The surface that the binder covers is a patch where the ends of helices meet exposed loops. It has a greasy spot made by two neighbouring phenylalanines, a long loop rich in acidic and small polar residues, and a few scattered positive charges. It belongs to a thioredoxin domain-containing protein from the Saccharomycetales, the order of budding yeasts. The binder is a nanobody, a single antibody domain that reaches its target mainly through three loops, CDR1, CDR2 and CDR3. Structures and outcomes alike were computed, not measured: each shift in binding is a structure prediction model's own rating of the modelled interface. Whether any of these designs binds in reality is unknown.

Target sequence: MYSLARSIPRVQLTANVFRNSLRTYVAVGDKIPHTTVYEGSPGNEVDLAEETASGKSIVIGVPGAFSPGCSKSHVPGFIKNVRAFNDKGYQKFFVVAVNDAFVTKAWGDQLLESIAGQQIRFIADPSGAFTKDLDLLFDASKFFGNERSKRYALIVEDGEVKKTFVEPDNTSVEVSSAAKVLDEA

Starting nanobody sequence: EVQLVESGGGLVEAGGSLRLSCVASGLTPSTYYMAWFRQVPGQEREFVSHINLDRGITYYADSVKGRFTISRDNAKNAMYLQMNELKPDDTAVYYCAAGDSFDSSPSDPDNMDFWGQGTQVTVSS

The predicted pose of the binder on its target:
């Protein structure tokens, strides 16, 4: 029994269509996982599935706290646009990094110079388990020394992923920027 | 030192095609992106396309998506921009740029470290 191959065409007899999963990461319709993450300190557990279970939320993944794209472009874009997102009903914002909670707290404190950005919570995924459950880890050993989160944004409504914005090259700030997300929110 | 030399610009009728080339020399292992930008006199440089030198991942400005194709030839240290279905609004000086732009926005000209001198593209109506 043969079926269509997406990368190498073949001449095939008729057959039952087999289904390949082409997903390489979280998809529209998926739920936010219950995987434990942390906020503010290693002892302060957070369940993002519970935090996003009702209402409209934005979940933002970054390759690393304090890195240039995360600190100068990606997260500041969301800070600057919080009120525009609020006008569309989005009240909760979570920035997730594969870092420990001491790092993410210090980073968040540095970035939140304005009152408008205070709706943005900085979340530590120190083991990468939450990011792995979204299938959004990548091997960043060359630059960060370990696996890190791909850069992404998720539009989440009532616990369900409605749109995904995942950087094809894992790290640039292009498709997942606040402007792009806001335009489709 | 890093040198970027563009070529392939010229005059073309609307609907036509051009292929721009950028030959690079002196690139270091820390150079992670190459990109095309364009500029109309009196305006800021506008992002056109970039390519990741590690995996060849490409990204395009919305205004050129589907019409322009960026590519590279690592053996020749060259980057290309195939421009199809050209419009008068594509008239500009086209610049090749390079930078380490890892974990940043290569579509922001402020994140590019090296620039070519530019090649003029003029699209007549």
């Amino acid at each position: 029994m043969y079926s269509l191959a997406r990368s190498i065409p073949r001449v095939q007899l008729t057959a039952n269509v087999f289904r390949n999963s082409l997903r390489t990461y979280v998809a529209v319709g998926d739920k936010i996982p219950h995987t434990t993450v942390y906020e503010g300190s290693p002892g302060n557990e957070v369940d993002l599935a519970e935090e996003t279970a009702s209402g409209k939320s934005i979940v933002i993944g970054v390759p690393g706290a304090f890195s240039p794209g995360c600190s100068k472009s990606h997260v500041p874009g969301f800070i600057k646009n919080v009120r525009a997102f609020n006008d569309k009903g989005y009240q909760k914002f979570f920035v997730v990094a594969v870092n420990d909670a001491f790092v993410t707290k210090a980073w968040g404190d540095q970035l939140l110079e304005s009152i408008a950005g205070q709706q943005i919570r900085f979340i530590a995924d120190p083991s990468g388990a939450f990011t792995k459950d979204l299938d959004l880890l990548f091997d960043a050993s060359k630059f960060f020394g370990n696996e890190r989160s791909k850069r992404y944004a998720l539009i989440v409504e009532d616990g369900e992923v409605k749109k995904t914005f995942v950087e094809p090259d894992n790290t640039s700030v292009e498709v997942s920027s606040a402007a792009k997300v806001l335009d489709e929110a | 030192e890093v040198q970027l030399v563009e070529s392939g610009g010229g005059l073309v009728e609307a609907g036509g095609s051009l292929r721009l080339s950028c030959v690079a020399s002196g690139l270091t292992p820390s150079t992670y992106y190459m990109a095309w930008f364009r500029q109309v006199p009196g305006q800021e440089r506008e992002f056109v396309s970039h390519i990741n030198l590690d995996r060849g991942i490409t990204y395009y400005a919305d205004s050129v998506k589907g019409r322009f194709t960026i590519s590279r030839d690592n053996a020749k240290n060259a980057m290309y921009l195939q421009m199809n279905e050209l419009k008068p609004d594509d008239t500009a000086v086209y610049y090749c740029a390079a930078g380490d732009s890892f974990d940043s926005s290569p579509s922001d000209p402020d994140n590019m470290d090296f620039w070519g001198q530019g090649t003029q593209v003029t699209v007549s109506s």

Residues are numbered straight along each chain, not by an antibody numbering scheme. In the starting model, CDR3 did much of the work. The binder's Phe102 lay against Phe143, Phe144 and Thr171 of the target, and its Asp103 formed a salt bridge with Arg151 and hydrogen bonds with Ser67 and Gly69. Binder residues Ser104 to Ser107 ran along target residues Ser172 to Glu174. From CDR1, Tyr32 touched Phe143 and Tyr33 hydrogen-bonded to Asp169. From CDR2, His50 and Tyr59 met Glu174, while Ile57 sat on Pro168 and Asp169. Just beyond CDR2, Asp62 paired with Lys180. This design was the first template, and each variant below was compared with the template of its moment.

The first variant carried the swap Y59L, in CDR2, and it ranked far lower than the template. Tyr59 had rested on the target's Glu174 and Val175. With leucine there, the model settled on no reliable placement for the binder, so no new contacts can be read. Leucine is greasy but has neither an aromatic ring nor a hydroxyl, and losing them may have cost the contact with this partly charged, partly nonpolar spot. The template stayed as it was.

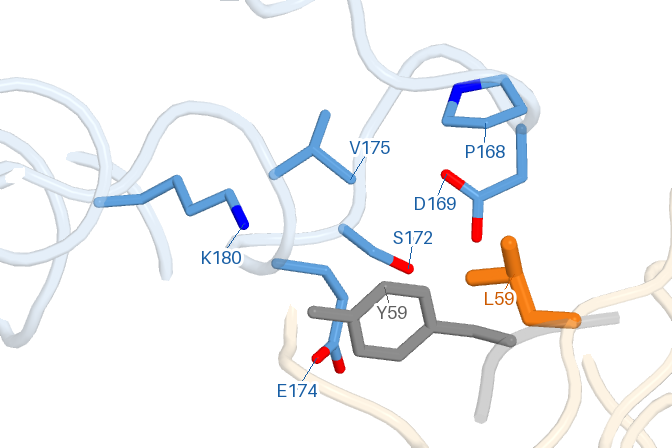
Y59L, with the old side chain in gray, the new one in orange and nearby target residues, including Glu174 and Val175, in blue. Only one of the repeated predictions is pictured each time, with dashes for its possible hydrogen bonds; some don't hold up in repeat predictions, and the text doesn't count them.

Next came S107Y, in CDR3. This variant was expected to be a much weaker binder. Ser107 had held the target's Glu174 twice, through its backbone and through its side chain. Once tyrosine took its place, the predicted docking was no longer dependable. A likely reason is size: a small polar side chain had been replaced by a bulky one where the loop ran close to the target. The template was again kept.

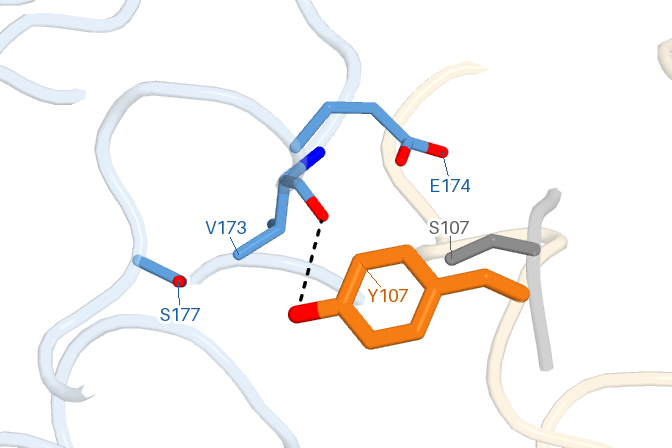
S107Y, shown with target residues Val173, Glu174 and Ser177.

The following variant combined two CDR3 swaps, S105M and D113N, and it ranked higher than the template. Ser105 had made a side-chain hydrogen bond to the backbone of the target's Val173. Met105 gave that up and lay against Ser73 and Val173 instead. Position 113 had no steady contact with the target before or after. Elsewhere, the backbone of Phe102 gained a hydrogen bond to Thr171, and Asp103 came to rest against Gly69. Methionine's longer nonpolar side chain plausibly suits Val173, but the two swaps were never tested apart, so the gain belongs to the pair. Both were carried forward in the new template.

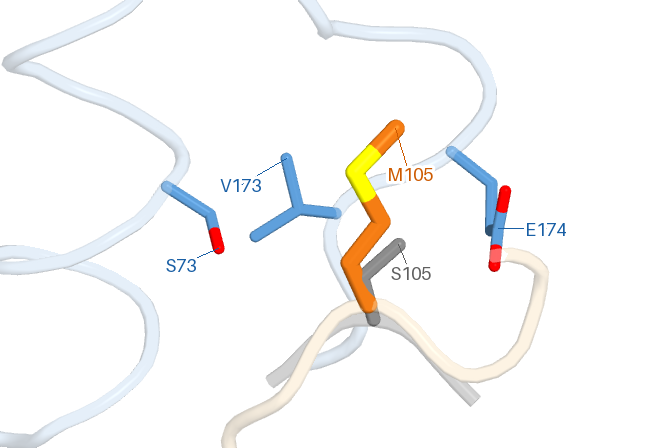
S105M, shown with target residues Ser73, Val173 and Glu174.

On that template, P106A was tried, also in CDR3. It ranked far lower. Pro106 had been pressed against the target's Ser172 and Glu174, and with alanine the model lost its confident placement of the binder. Alanine offers less nonpolar surface than proline, which may have left this stretch of the loop poorly anchored. Pro106 stayed in the template.

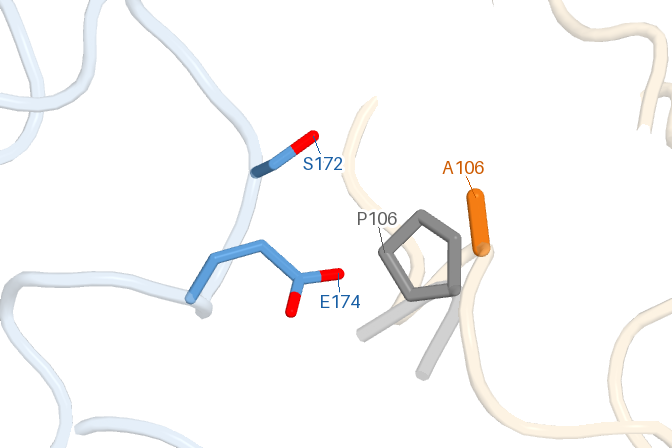
P106A, shown with target residues Ser172 and Glu174.

Another double variant paired N52Y in CDR2 with M105E in CDR3, and it too was expected to bind far more weakly. In the template, Asn52 lay against the target's Asp169, and Met105 against Ser73 and Val173. Neither new side chain could be placed with confidence. Glu105 would have put a negative charge where a nonpolar side chain had met Val173, close to the acidic Glu174, and that may have hurt. Because the swaps came together, the loss cannot be assigned to either one. Neither was kept.

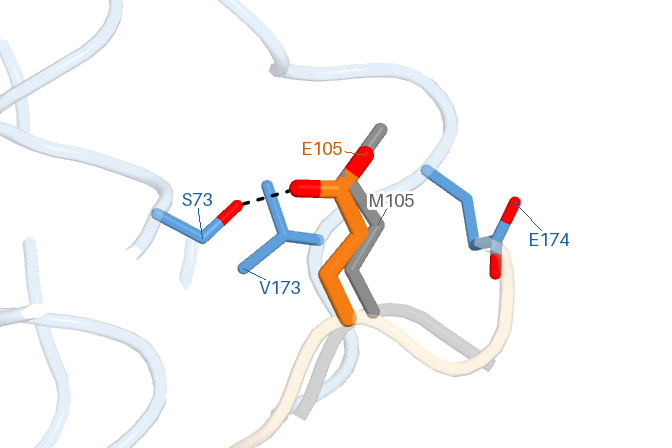
M105E, shown with target residues Ser73, Val173 and Glu174.

N52D then changed position 52 alone, and the variant ranked lower, a plain loss rather than a collapse. Asn52 had rested against Asp169 of the target. Asp52 is nearly the same size but carries a negative charge, which now sat close to the negative charge of Asp169. Repulsion between the two is the likeliest reason for the drop. The binder's Asp103 also lost its contact with Gly69. The template kept Asn52.

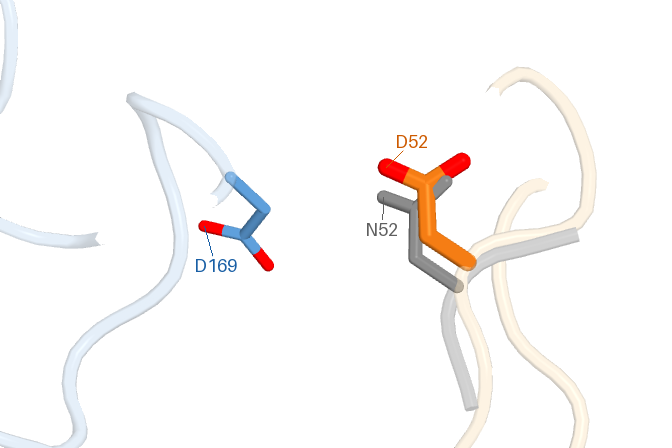
N52D, shown with target residue Asp169.

The next variant joined Y33F in CDR1 to D103K in CDR3. It was predicted to be a much weaker binder than the template. Tyr33 had hydrogen-bonded to the target's Asp169 and touched Ser172. Asp103 had been a hub, with a salt bridge to Arg151, hydrogen bonds to Ser67 and Gly69, and contact with Pro68. No trustworthy pose remained after the swaps. Lysine at 103 would turn an attraction to the positive Arg151 into a repulsion, which probably contributed, though phenylalanine at 33 also lacked the hydroxyl and the two effects were not separated. The template was unchanged.

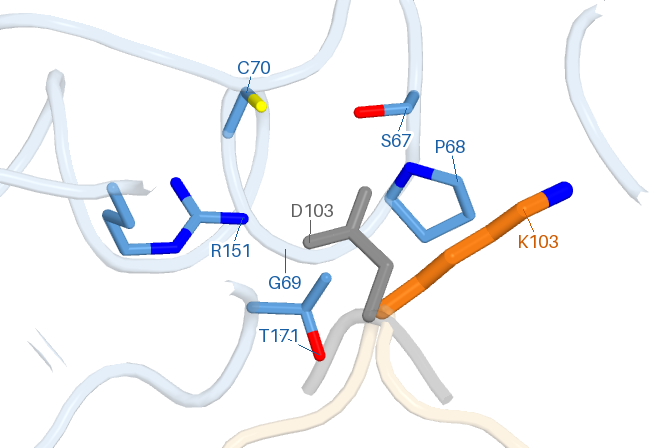
D103K, shown with target residues including Ser67, Gly69 and Arg151.

Position 59 came up again with Y59W, and this variant ranked far lower. Tyr59 still lay on the target's Glu174 and Val175 in the template, and tryptophan left the model without a confident docking. Tryptophan is aromatic, so a ring by itself was evidently not enough here. Its greater bulk, or the missing tyrosine hydroxyl, may be to blame. Tyr59 stayed.

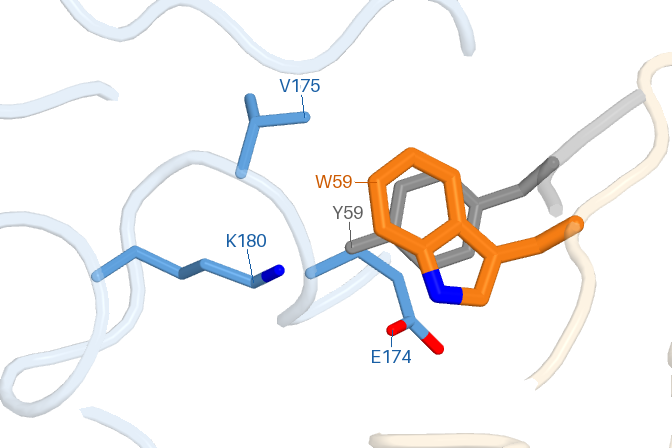
Y59W, shown with target residues Glu174, Val175 and Lys180.

R55S, in CDR2, gave a variant that was expected to be a stronger binder than the template. Arg55 had only grazed the target's Pro168, Asp169 and Asn170, and Ser55 did even less, skimming Asp169. The visible gain was next door, where the binder's Asn52 now formed a hydrogen bond with Asp169. The smaller serine may have left Asn52 freer to make it, though that is only an inference. Ser55 joined Met105 and Asn113 in the new template.

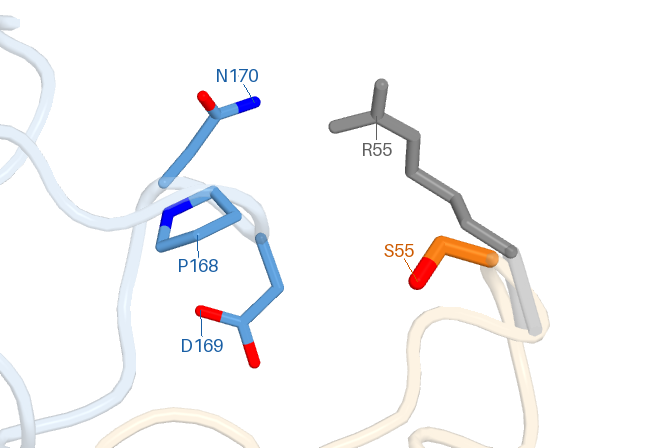
R55S, shown with target residues Pro168, Asp169 and Asn170.

P106A was then repeated on this template, and once more it ranked far lower. Pro106 had been resting on the target's Ser172. This time the model did show a contact for Ala106, whose backbone hydrogen-bonded to Glu174. Against that, the backbone pairing between the binder's Asp103 and the target's Gly69 was lost. The smaller side chain again gave up packing, and the new hydrogen bond did not appear to make up for it. Proline was retained.

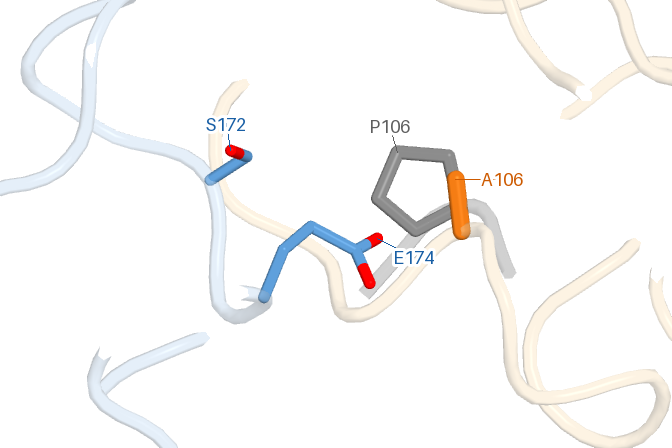
P106A on the newer template, shown with target residues Ser172 and Glu174.

M105P, one position earlier in CDR3, also produced a variant expected to be far weaker. Met105 had lain against Ser73 and Val173 of the target, and no reliable contacts could be read for Pro105. Proline is nonpolar too, but it is shorter and more rigid than methionine, so it may not have filled the same space or let the loop keep its path. Met105 stayed in the template.

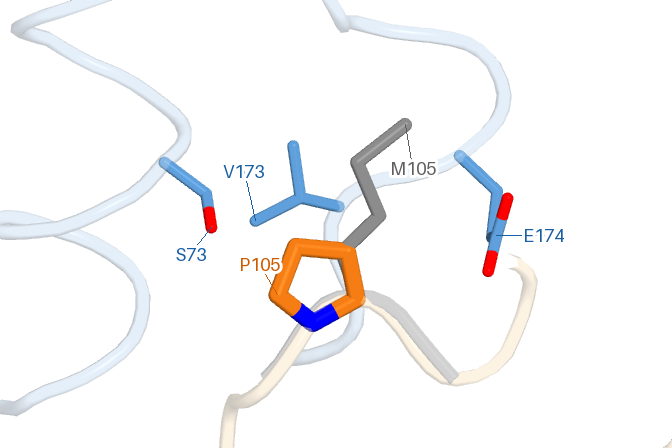
M105P, laid onto the earlier design's pose, with target residues Ser73, Val173 and Glu174.

With S55N, in CDR2, the variant ranked level with the template. Ser55 had scarcely met the target's Asp169, whereas the side chain of Asn55 formed a hydrogen bond to that residue's backbone. On paper this was an added contact, yet the predicted binding hardly moved. Perhaps a polar bond at such an exposed edge replaces one with water and gains little. The swap was not carried forward, and Ser55 remained.

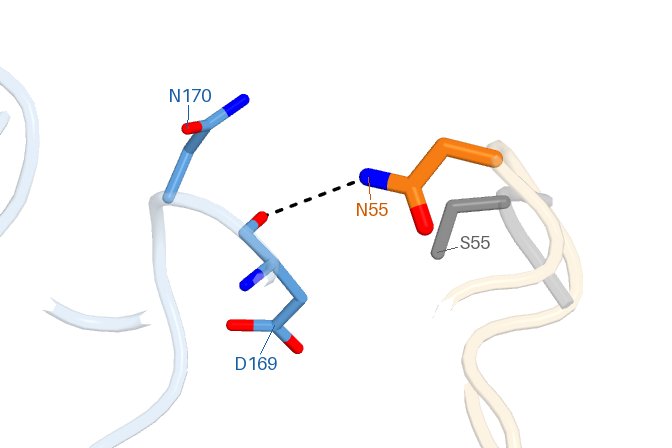
S55N, shown with target residues Asp169 and Asn170.

F102N, in CDR3, ranked far lower than the template. Phe102 had covered the target's Phe143, Phe144 and Thr171, with a backbone hydrogen bond to Thr171 as well. Asparagine left no dependable pose. It is smaller and polar, a poor match for two aromatic residues, and the loss of nonpolar contact is the probable cause. Phe102 was kept.

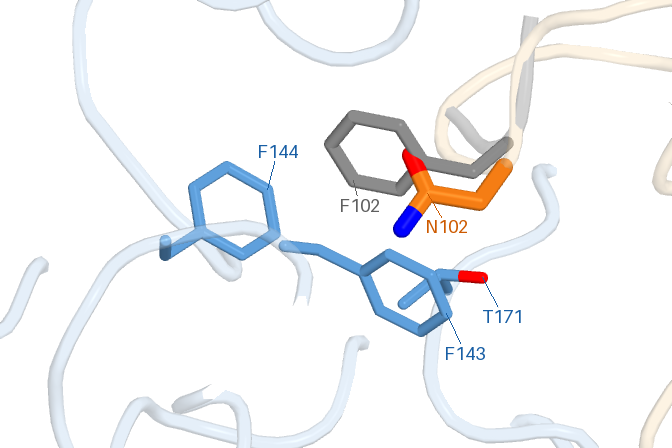
F102N, shown with target residues Phe143, Phe144 and Thr171.

G99L was made near the start of CDR3, and the variant ranked higher than the template. Neither Gly99 nor Leu99 had a steady contact with the target. The one recorded gain was at a distance, where the binder's Pro106 now touched Glu174 as well as Ser172. Leucine may have steadied the loop from within, but the contacts do not show this, and the improvement is largely unexplained. Leu99 was carried into the new template.

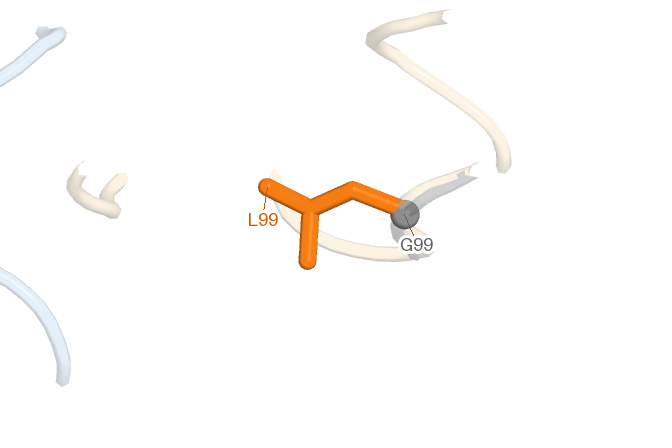
G99L, with no target residue close enough to be drawn.

P106A was also tried on this template, and the variant was expected to be a weaker binder, though the drop was less severe than on the earlier templates. Pro106 had touched Ser172 and Glu174 of the target. Ala106 kept only a backbone hydrogen bond to Glu174. The binder's Asp103 gained contact with Thr171 but lost its backbone pairing with Gly69, and Ser104 lost its own with Val173. Less nonpolar surface at 106 remains a reasonable explanation. The template kept its proline.

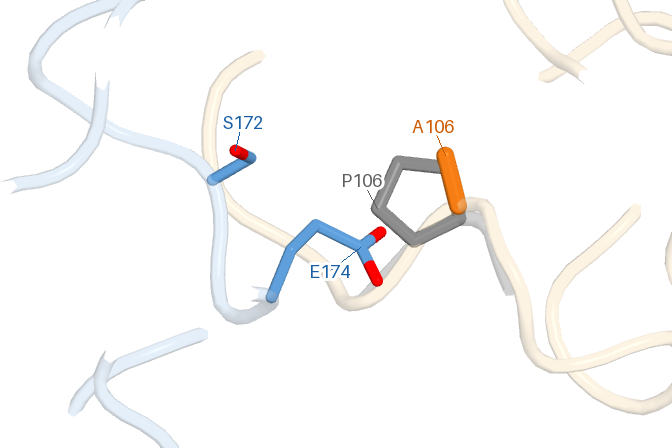
P106A on the template carrying Leu99, shown with target residues Ser172 and Glu174.

The best design overall was therefore the template carrying S105M, D113N, R55S and G99L, which was predicted to be a far stronger binder than the starting nanobody.

Final nanobody sequence: EVQLVESGGGLVEAGGSLRLSCVASGLTPSTYYMAWFRQVPGQEREFVSHINLDSGITYYADSVKGRFTISRDNAKNAMYLQMNELKPDDTAVYYCAALDSFDSMPSDPDNMNFWGQGTQVTVSS

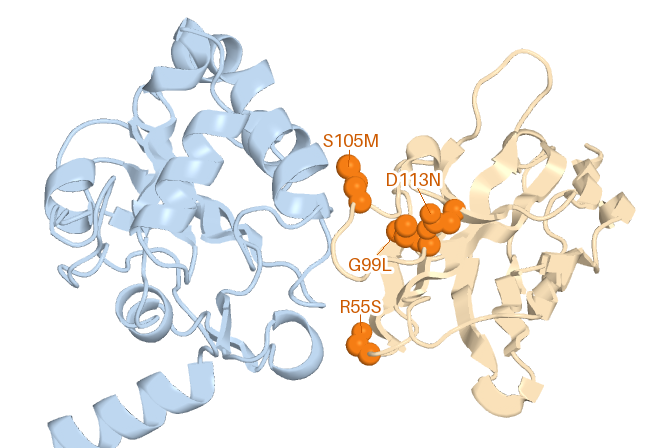
The whole final complex, with the target in pale blue, the binder in pale orange and the side chains that differ from the start as orange spheres.

Taken together, the predictions favor a binder whose CDR3 does most of the holding. Position 102 wants a large aromatic side chain over Phe143 and Phe144, and a small polar one failed there. Position 103 appears to want a negative charge facing Arg151, although lysine was only tried alongside a second swap. At 105, a long, flexible nonpolar side chain beside Val173 looks best: proline failed, and glutamate failed in company with another change. Position 106 favors proline, since alanine lost ground on every template. Position 107 favors a small polar residue next to Glu174 over a bulky ring.

In CDR2, position 59 favors tyrosine specifically, as neither leucine nor tryptophan could replace it. Position 52 should be polar but not negative, because Asp169 lies opposite. Position 55 tolerates small polar residues, and an extra hydrogen bond there brought no predicted benefit. In CDR1, Tyr33 is worth keeping for its contact with Asp169, though its own importance was not isolated. Above all, the predictions advise against adding negative charge near Asp169 and against trimming the nonpolar contacts of CDR3. The gain from Leu99 is a reminder that a residue away from the target can also matter, even when the contacts do not say why.